# Mutating a minibinder against a Penicillium protein

The starting design is a 94-residue minibinder, modelled with one strand paired against a strand of its target and two helices resting on nearby strands and loops. The target is the translationally-controlled tumor protein homolog from Penicillium.

Target sequence: MIIYEDIISGDEILSDTFKIKPAADCPILWETDCRKYLKKANEDFELEGANPSAEGGGDDDGGDGEAVMVHDIEDQFRLVWLKTEEGLKPSKDAFKAHLKTYLKKILKKLEETGASAESIAEFKAGAPAAMKKITANYDNYDVLMGQSMDGDAMHVLIDFREDGVTPYATVWKHGFKEVKV

Starting binder: GPPADETLRFGDFTIYFEKTDDPNVATVTVVDEESGYTVVVEAEYDPETGEIEERVVTKEDKKRASEILRALNRALRQSNEWPILMEILLRMLQ

The predicted pose of the binder on its target:
């Protein structure tokens, strides 16, 4: 089993248990379909809602708490939704600024870790088209980040396939360190 | 409008939620009020895995149906209204 760690933050982002495919027109972008499932929140704890007196009349409201819809990658790797103070994703301009910084950091990491000349050339050659693609599609993405919330590290981008109902994640091939477990 | 167990109005969309004879299956009908075009989605809950799978049931004009669903998804994400939609959908599924 291979875990893909963010080379900037060290966060676990993805694993080879997902069906990872290069994007058809941008092979340095990886894609994987996501599955959705219900995760029930545990709302059974009663901080001050229980009456400690013996008067009875307990207001047990069923105890099941609210369920939430989660993506499998989000839950497995504890990804965090990136939101502004208004509860919205970053502006397109903020996203572009992040990408410029991120791509420079990735290239620096590739050089510092002794990545092959072929890997570095692939990244350099593909990065302009990949940046153009995801920037043009930005309105359709939700933006997630690794558990550490490192704003300089990878943004995991979630969109829907052409059917409008199948979610998928887009990540950067060169933004990972492989860890065998 | 059409008979529905729940209805959500959101932006240019009206969304009808209906239970089916299968307690693990609900029908979600999305009406784009600007065009009047209607998209029908079936949501199925798998009680063994907890997974929810959605299938577009509308067979005609699949490209337009996809565009409407993607527009709805963008609007829900940008407004923080998706929790309300999910809460209603969960009430349709057991």
């Amino acid at each position: 089993m291979i875990i893909y760690e963010d080379i900037i933050s060290g966060d676990e982002i993805l694993s080879d248990t997902f069906k990872i495919k290069p994007a058809a027109d941008c092979p340095i972008l990886w894609e994987t379909d996501c599955r959705k499932y219900l995760k029930k929140a545990n709302e059974d704890f009663e901080l001050e809602g229980a009456n400690p007196s013996a008067e009875g009349g307990g207001d047990d409201d069923g105890g099941d708490g609210e369920a939430v819809m989660v993506h499998d990658i989000e839950d497995q790797f504890r990804l965090v939704w990136l939101k502004t103070e208004e509860g919205l994703k970053p502006s397109k301009d903020a996203f572009k600024a992040h990408l410029k910084t991120y791509l420079k950091k990735i290239l620096k990491k590739l050089e510092e870790t002794g990545a092959s000349a072929e890997s570095i050339a692939e990244f350099k050659a593909g990065a302009p088209a990949a940046m153009k693609k995801i920037t043009a599609n930005y309105d359709n993405y939700d933006v997630l980040m690794g558990q550490s919330m490192d704003g300089d590290a990878m943004h995991v981008l979630i969109d829907f396939r052409e059917d409008g109902v199948t979610p998928y994640a887009t990540v950067w091939k060169h933004g990972f360190k492989e860890v065998k477990v | 409008g059409p008979p529905a167990d729940e209805t959500l109005r959101f932006g240019d969309f009206t969304i009808y939620f209906e239970k089916t004879d299968d307690p693990n299956v609900a029908t979600v009908t999305v009406v784009d009020e600007e065009s009047g075009y209607t998209v029908v989605v079936e949501a199925e809950y798998d009680p063994e895995t907890g997974e929810i799978e959605e299938r577009v049931v509308t067979k005609e004009d699949k490209k337009r149906a996809s565009e409407i669903l993607r527009a709805l998804n963008r609007a829900l994400r940008q407004s923080n209204e998706w929790p309300i939609l999910m809460e209603i959908l969960l009430r349709m599924l057991q």

All structures and binding effects here are computed, not measured. Each variant mutates the template, the best binder so far, and is compared with it.

1. Binder Ile52, in the pairing strand, touches target Leu38 and Met69, and Met86, in the second helix, also meets Met69. What follows from isoleucine 52 to valine and methionine 86 to glutamate? Predicted binding is stronger, and this becomes the template. Val52 keeps the backbone hydrogen bond to target Lys36 but leaves Leu38, and both new residues touch Met69. These contacts do not explain the gain.

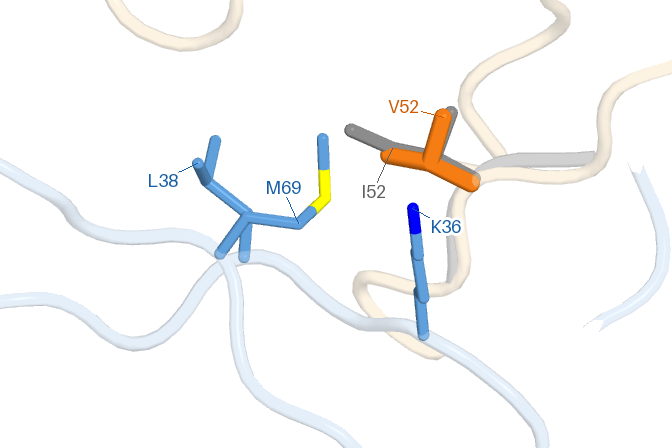
Isoleucine 52 to valine beside target Lys36, Leu38 and Met69, with the old side chain gray, the new one orange and target residues blue. Throughout, dashed lines are the polar contacts of just the one model drawn; only those that persist from model to model count as bonds in the text.

2. In the binder's second helix, Trp82 lies against target Phe160, and Leu90 against Leu38, Val68 and Met69. How do tryptophan 82 to arginine and leucine 90 to isoleucine fare? Predicted affinity is higher, and both carry forward. Ile90 meets target Leu38, Ala67 and Val68, and binder Val52 regains Leu38. A better hydrophobic fit may be responsible, since Arg82 sits near the like-charged target Lys36, but neither mutation is tested alone.

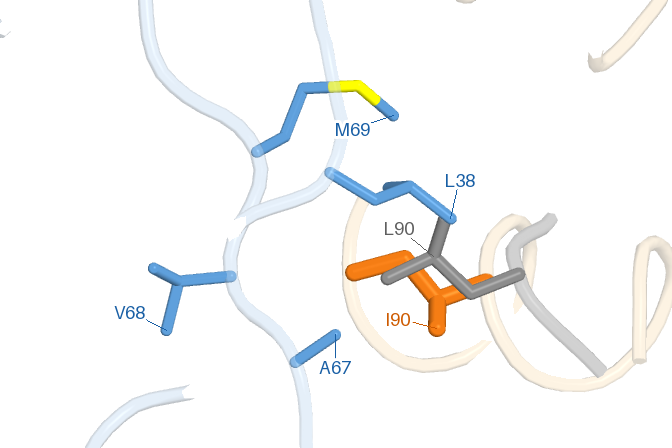
Leucine 90 to isoleucine among target Leu38, Ala67, Val68 and Met69.

3. Arg77, in the binder's first helix, forms salt bridges with target Asp142 and Asp159 and hydrogen bonds to the Asn140 and Ile158 backbones. Its neighbor Gln78 grazes target Leu88 and Asp139. What about arginine 77 to phenylalanine with glutamine 78 to glutamate? Predicted binding is far weaker. Phe77 touches target Trp81, Lys89 and Asp142, but a neutral ring cannot replace those polar bonds, the likely main cost.

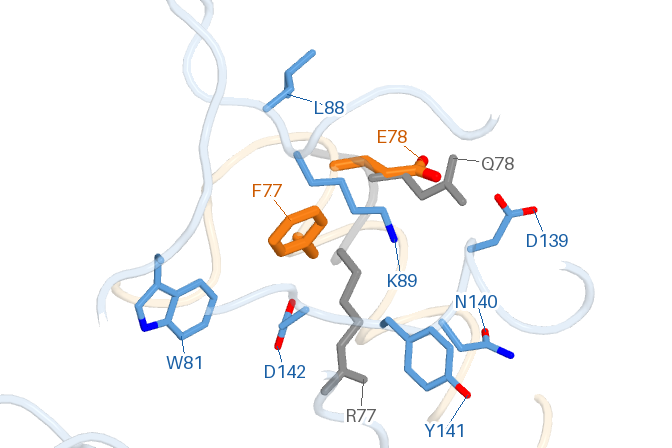
Arginine 77 to phenylalanine and glutamine 78 to glutamate near target Trp81, Leu88, Lys89 and Asp139 through Asp142.

4. Binder Tyr45 rests on target Leu38, while binder Glu86 now pairs with Lys36 and touches Met69. What do tyrosine 45 to histidine and glutamate 86 to threonine do? The pair is predicted to be neutral, so the template stays. His45 still covers Leu38, and Thr86 shifts to target Glu55. Binder Glu54 takes over the Lys36 salt bridge, perhaps compensating.

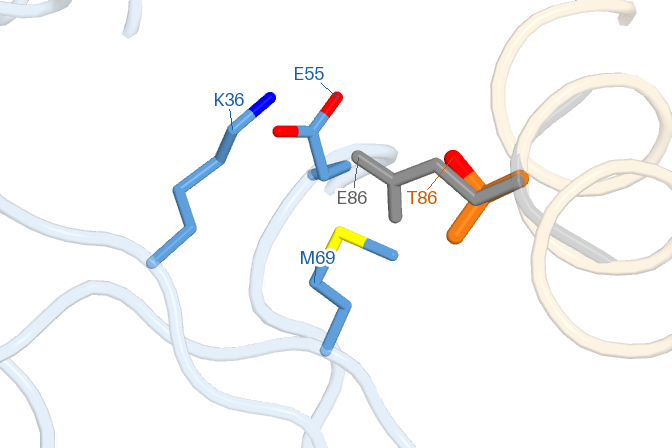
Glutamate 86 to threonine with target Lys36, Glu55 and Met69.

5. The binder's loop residue Asn80 skims target Glu86, Gly87 and Leu88, and its Ile90 sits on Leu38, Ala67 and Val68. Where do asparagine 80 to arginine and isoleucine 90 to valine lead? Predicted affinity is about the same. Arg80 adds a hydrogen bond to the target Glu86 backbone, while Val90 trades Val68 for Met69. The patch apparently accepts a smaller side chain.

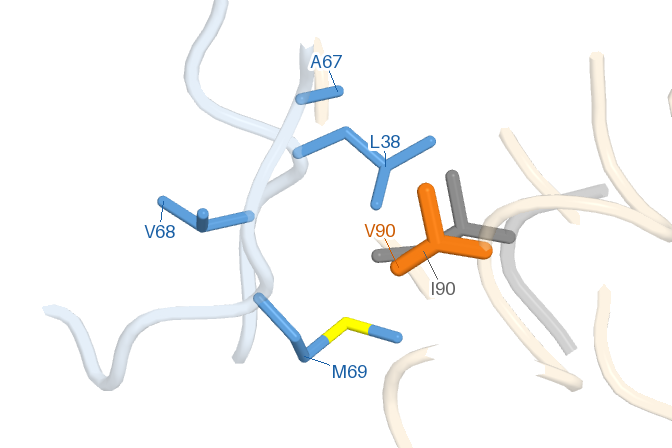
Isoleucine 90 to valine against target Leu38, Ala67, Val68 and Met69.

6. Glu51, in the binder's pairing strand, forms a salt bridge with target Arg35, and its first-helix Leu69 lies on Gly164. How does the design take glutamate 51 to leucine and leucine 69 to methionine? Predicted binding is essentially unchanged. Leu51 lies along target Arg35 and Tyr37, and binder Met69 still covers Gly164. Nonpolar contact may substitute for the lost charge pair.

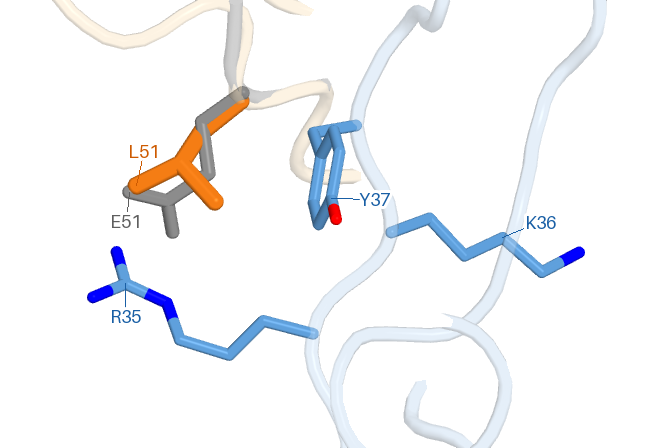
Glutamate 51 to leucine beside target Arg35, Lys36 and Tyr37.

7. In the binder's first helix, Asn73 touches target Phe160 and hydrogen bonds to the Gly164 backbone, while Gln78 brushes Leu88 and Asp139. What comes of asparagine 73 to glutamate and glutamine 78 to glutamate? The combination is predicted to be deleterious. Glu73 keeps Phe160 but loses the hydrogen bond, and the binder's Glu86 loses its salt bridge. A carboxylate cannot donate to a backbone carbonyl, and added negative charge probably suits this acidic region poorly.

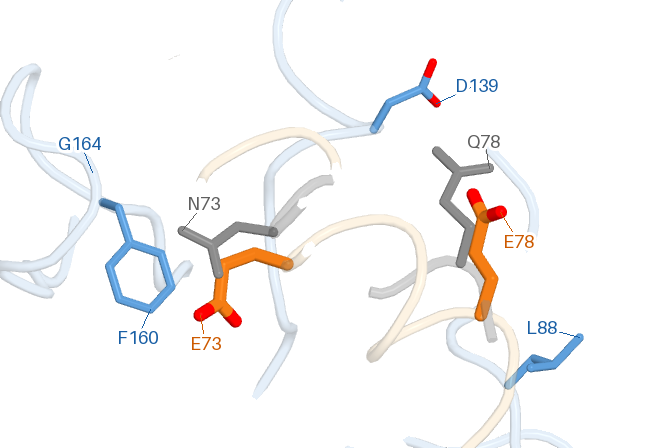
Asparagine 73 and glutamine 78, each to glutamate, near target Leu88, Asp139, Phe160 and Gly164.

8. Binder Asn73 bonds to target Gly164, and one helical turn away Arg77 pairs with Asp142 and Asp159. What is the effect of asparagine 73 to aspartate with arginine 77 to tryptophan? Predicted affinity is much lower. Asp73 loses its hydrogen bond and sits near the like-charged Asp142. Trp77 touches target Trp81, Lys83 and Asp142 without salt bridges. Both mutations plausibly spoil the charge match.

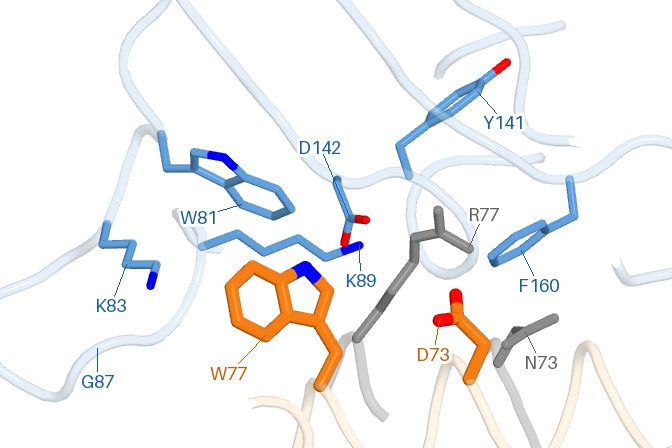
Arginine 77 to tryptophan and asparagine 73 to aspartate amid target Trp81, Lys83, Tyr141, Asp142 and Phe160.

9. Binder Leu69 covers target Gly164, and the terminal Gln94 only just reaches Leu38. What happens with leucine 69 to isoleucine and glutamine 94 to arginine? The predicted effect is neutral. Ile69 keeps the contact, and Arg94 finds no lasting partner. With methionine also tolerated, position 69 seems undemanding about hydrophobic shape.

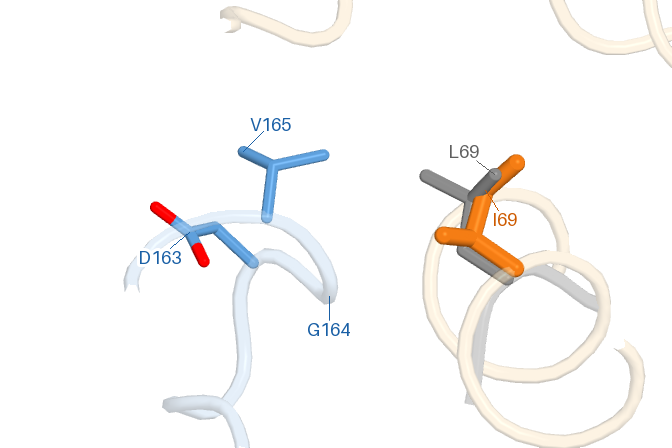
Leucine 69 to isoleucine by target Asp163, Gly164 and Val165.

10. Arg74, in the binder's first helix, touches target Asp139 and hydrogen bonds to Asn140, while binder Glu86 meets Lys36 and Met69. How do arginine 74 to tyrosine and glutamate 86 to proline compare with the template? Predicted binding is much weaker. Tyr74 keeps Asp139 but loses the hydrogen bond and the positive charge. Pro86 keeps Met69 but may strain its helix. Either could be responsible, whereas the lost Lys36 salt bridge is a less likely cause, given variant 4.

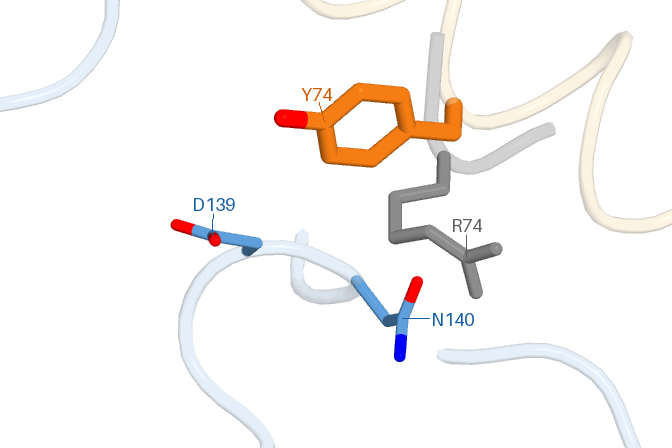
Arginine 74 to tyrosine beside target Asp139 and Asn140.

11. Binder Asn80 lightly contacts the target loop around Gly87, and Ile90 rests on Leu38, Ala67 and Val68. What results from asparagine 80 to tyrosine and isoleucine 90 to glutamate? Predicted affinity hardly moves. Tyr80 bonds to the target Glu86 backbone and touches Leu88. Glu90 keeps Leu38 and Ala67 and bonds to the target Met69 backbone, suggesting that this patch is open enough to accommodate a charge.

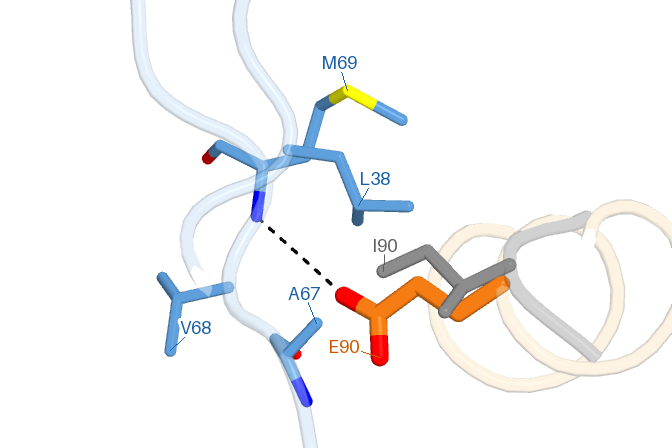
Isoleucine 90 to glutamate among target Leu38, Ala67, Val68 and Met69.

12. Ser66, in the binder's first helix, hydrogen bonds to the target Glu162 backbone, and binder Glu86 engages Lys36 and Met69. What do serine 66 to glycine and glutamate 86 to aspartate bring? They are predicted to be beneficial, and the variant becomes the template. Gly66 only grazes target Glu162 through Gly164, and Asp86 keeps Met69 without the salt bridge. Polar bonds are lost, so the contacts leave this gain unexplained.

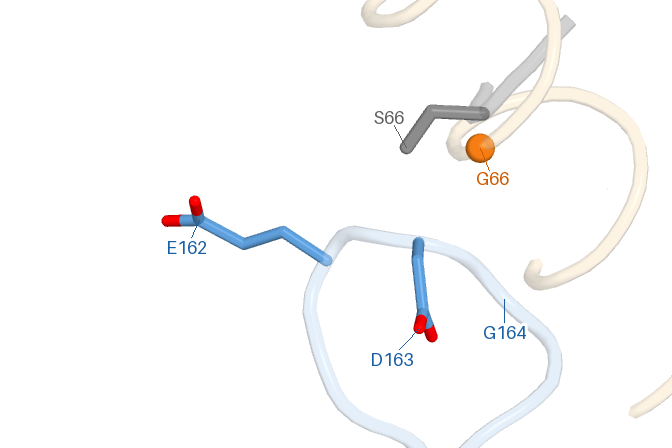
Serine 66 to glycine next to target Glu162, Asp163 and Gly164.

13. Binder Val52 touches target Leu38 and Met69, and Asn73 engages Phe160 and Gly164. What follows from valine 52 to isoleucine and asparagine 73 to histidine? Predicted binding holds level. Ile52 preserves the strand pairing and the Met69 contact, though not Leu38. His73 keeps both partners, probably because it can donate a hydrogen bond as asparagine does.

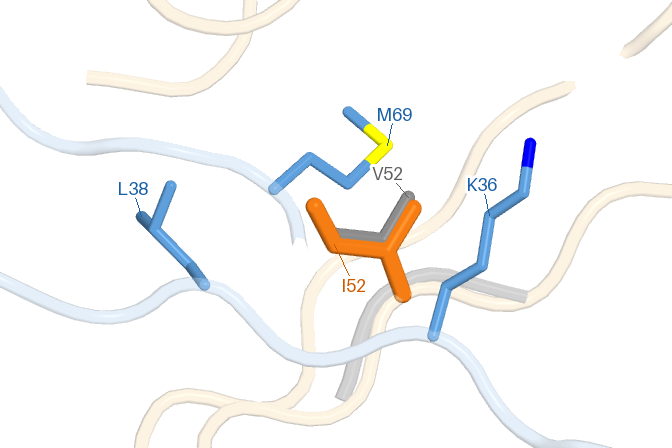
Valine 52 to isoleucine with target Lys36, Leu38 and Met69.

14. Binder Asn73 bonds to target Gly164, while Leu89, in the second helix, scarcely reaches target Met69. How does asparagine 73 to histidine fare alongside leucine 89 to valine? This pair is predicted to be neutral. His73 again keeps the hydrogen bond and the Phe160 contact, and Val89 remains peripheral, which likely explains why little changes.

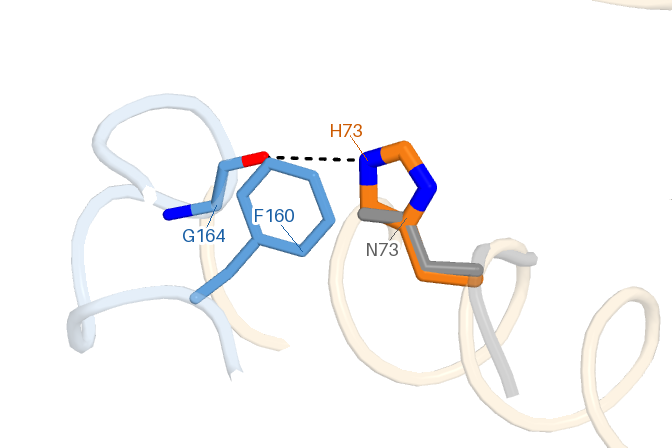
Asparagine 73 to histidine beside target Phe160 and Gly164.

15. Glu54 and Val56, along the binder's pairing strand, both touch target Val165. What is the result of glutamate 54 to phenylalanine and valine 56 to tryptophan? Predicted affinity is lower. Both rings reach Val165, and Trp56 bonds to the target Asp163 backbone. However, binder Val41 loses Val165 and Val52 loses Leu38, so the added bulk may disturb the surrounding fit.

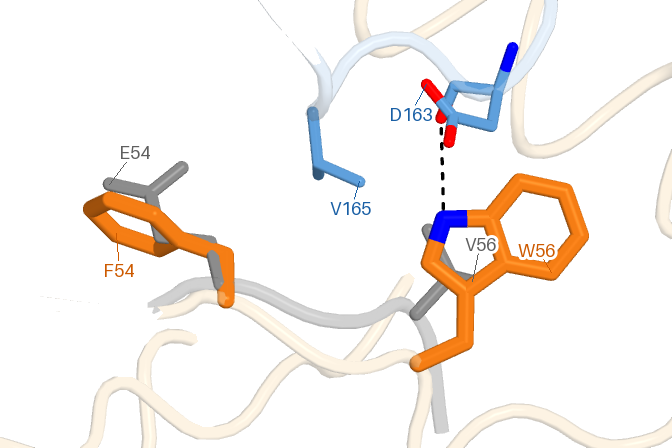
Valine 56 to tryptophan and glutamate 54 to phenylalanine near target Asp163 and Val165.

16. Binder Val52 lies against target Leu38 and Met69, and Gln78 sits at the interface edge near Asp139. What about valine 52 to isoleucine with glutamine 78 to methionine? Predicted binding is much the same. Ile52 keeps both contacts and Met78 settles against Asp139. Together with variant 13, this suggests that valine and isoleucine serve about equally.

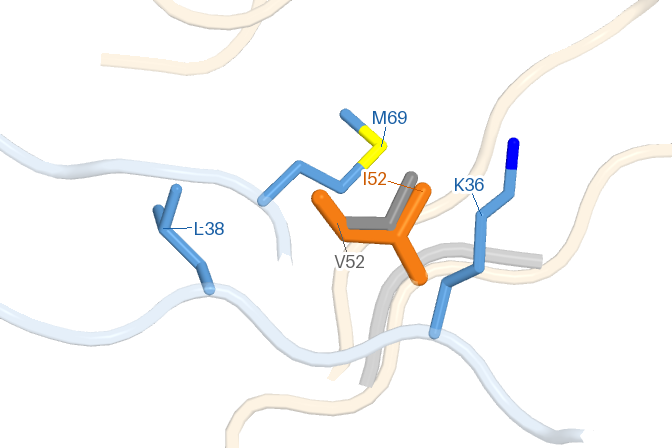
Valine 52 to isoleucine against target Lys36, Leu38 and Met69.

The best design is variant 12, with a confidently modelled interface and far stronger predicted binding than the start. It carries isoleucine 52 to valine, serine 66 to glycine, tryptophan 82 to arginine, methionine 86 to aspartate (by way of glutamate) and leucine 90 to isoleucine.

Final binder: GPPADETLRFGDFTIYFEKTDDPNVATVTVVDEESGYTVVVEAEYDPETGEVEERVVTKEDKKRAGEILRALNRALRQSNERPILDEILIRMLQ

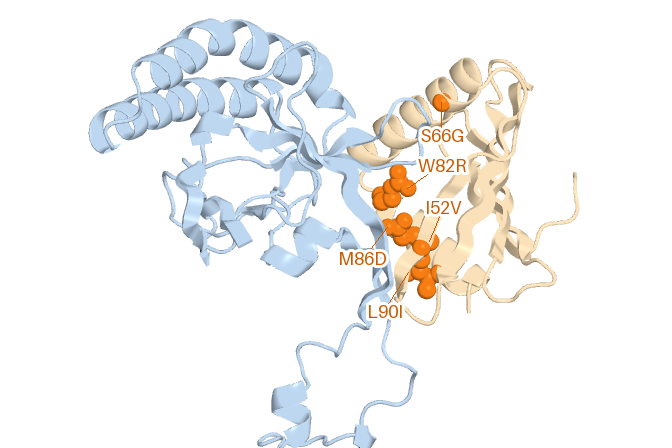
The final complex, with the target pale blue, the binder pale orange and side chains that differ from the start as orange spheres.

Against this target, the predictions favor a positively charged first helix facing the acidic surface. Binder Arg77 pairs with target Asp142, Arg74 bonds to Asn140, and the never-mutated Arg70 pairs with Asp159. Position 73 suits a donor, asparagine or histidine, for the target Gly164 backbone.

They also favor keeping the backbone pairing of binder Gly50 and Val52 with target Leu38 and Lys36. Modest hydrophobic side chains work at binder positions 52 and 90 around target Leu38, at 41 and 56 on Val165, and at 69 on Gly164, although 90 also tolerates glutamate. The best design has glycine at 66 and aspartate at 86, but their separate roles are unknown.

The predictions disfavor aromatic rings replacing binder Arg74 or Arg77, acids at 73 and 78, proline at 86, and large rings at 54 and 56 together. Because every mutation comes paired with another, these warnings are firmest where they recur, at positions 73 and 77.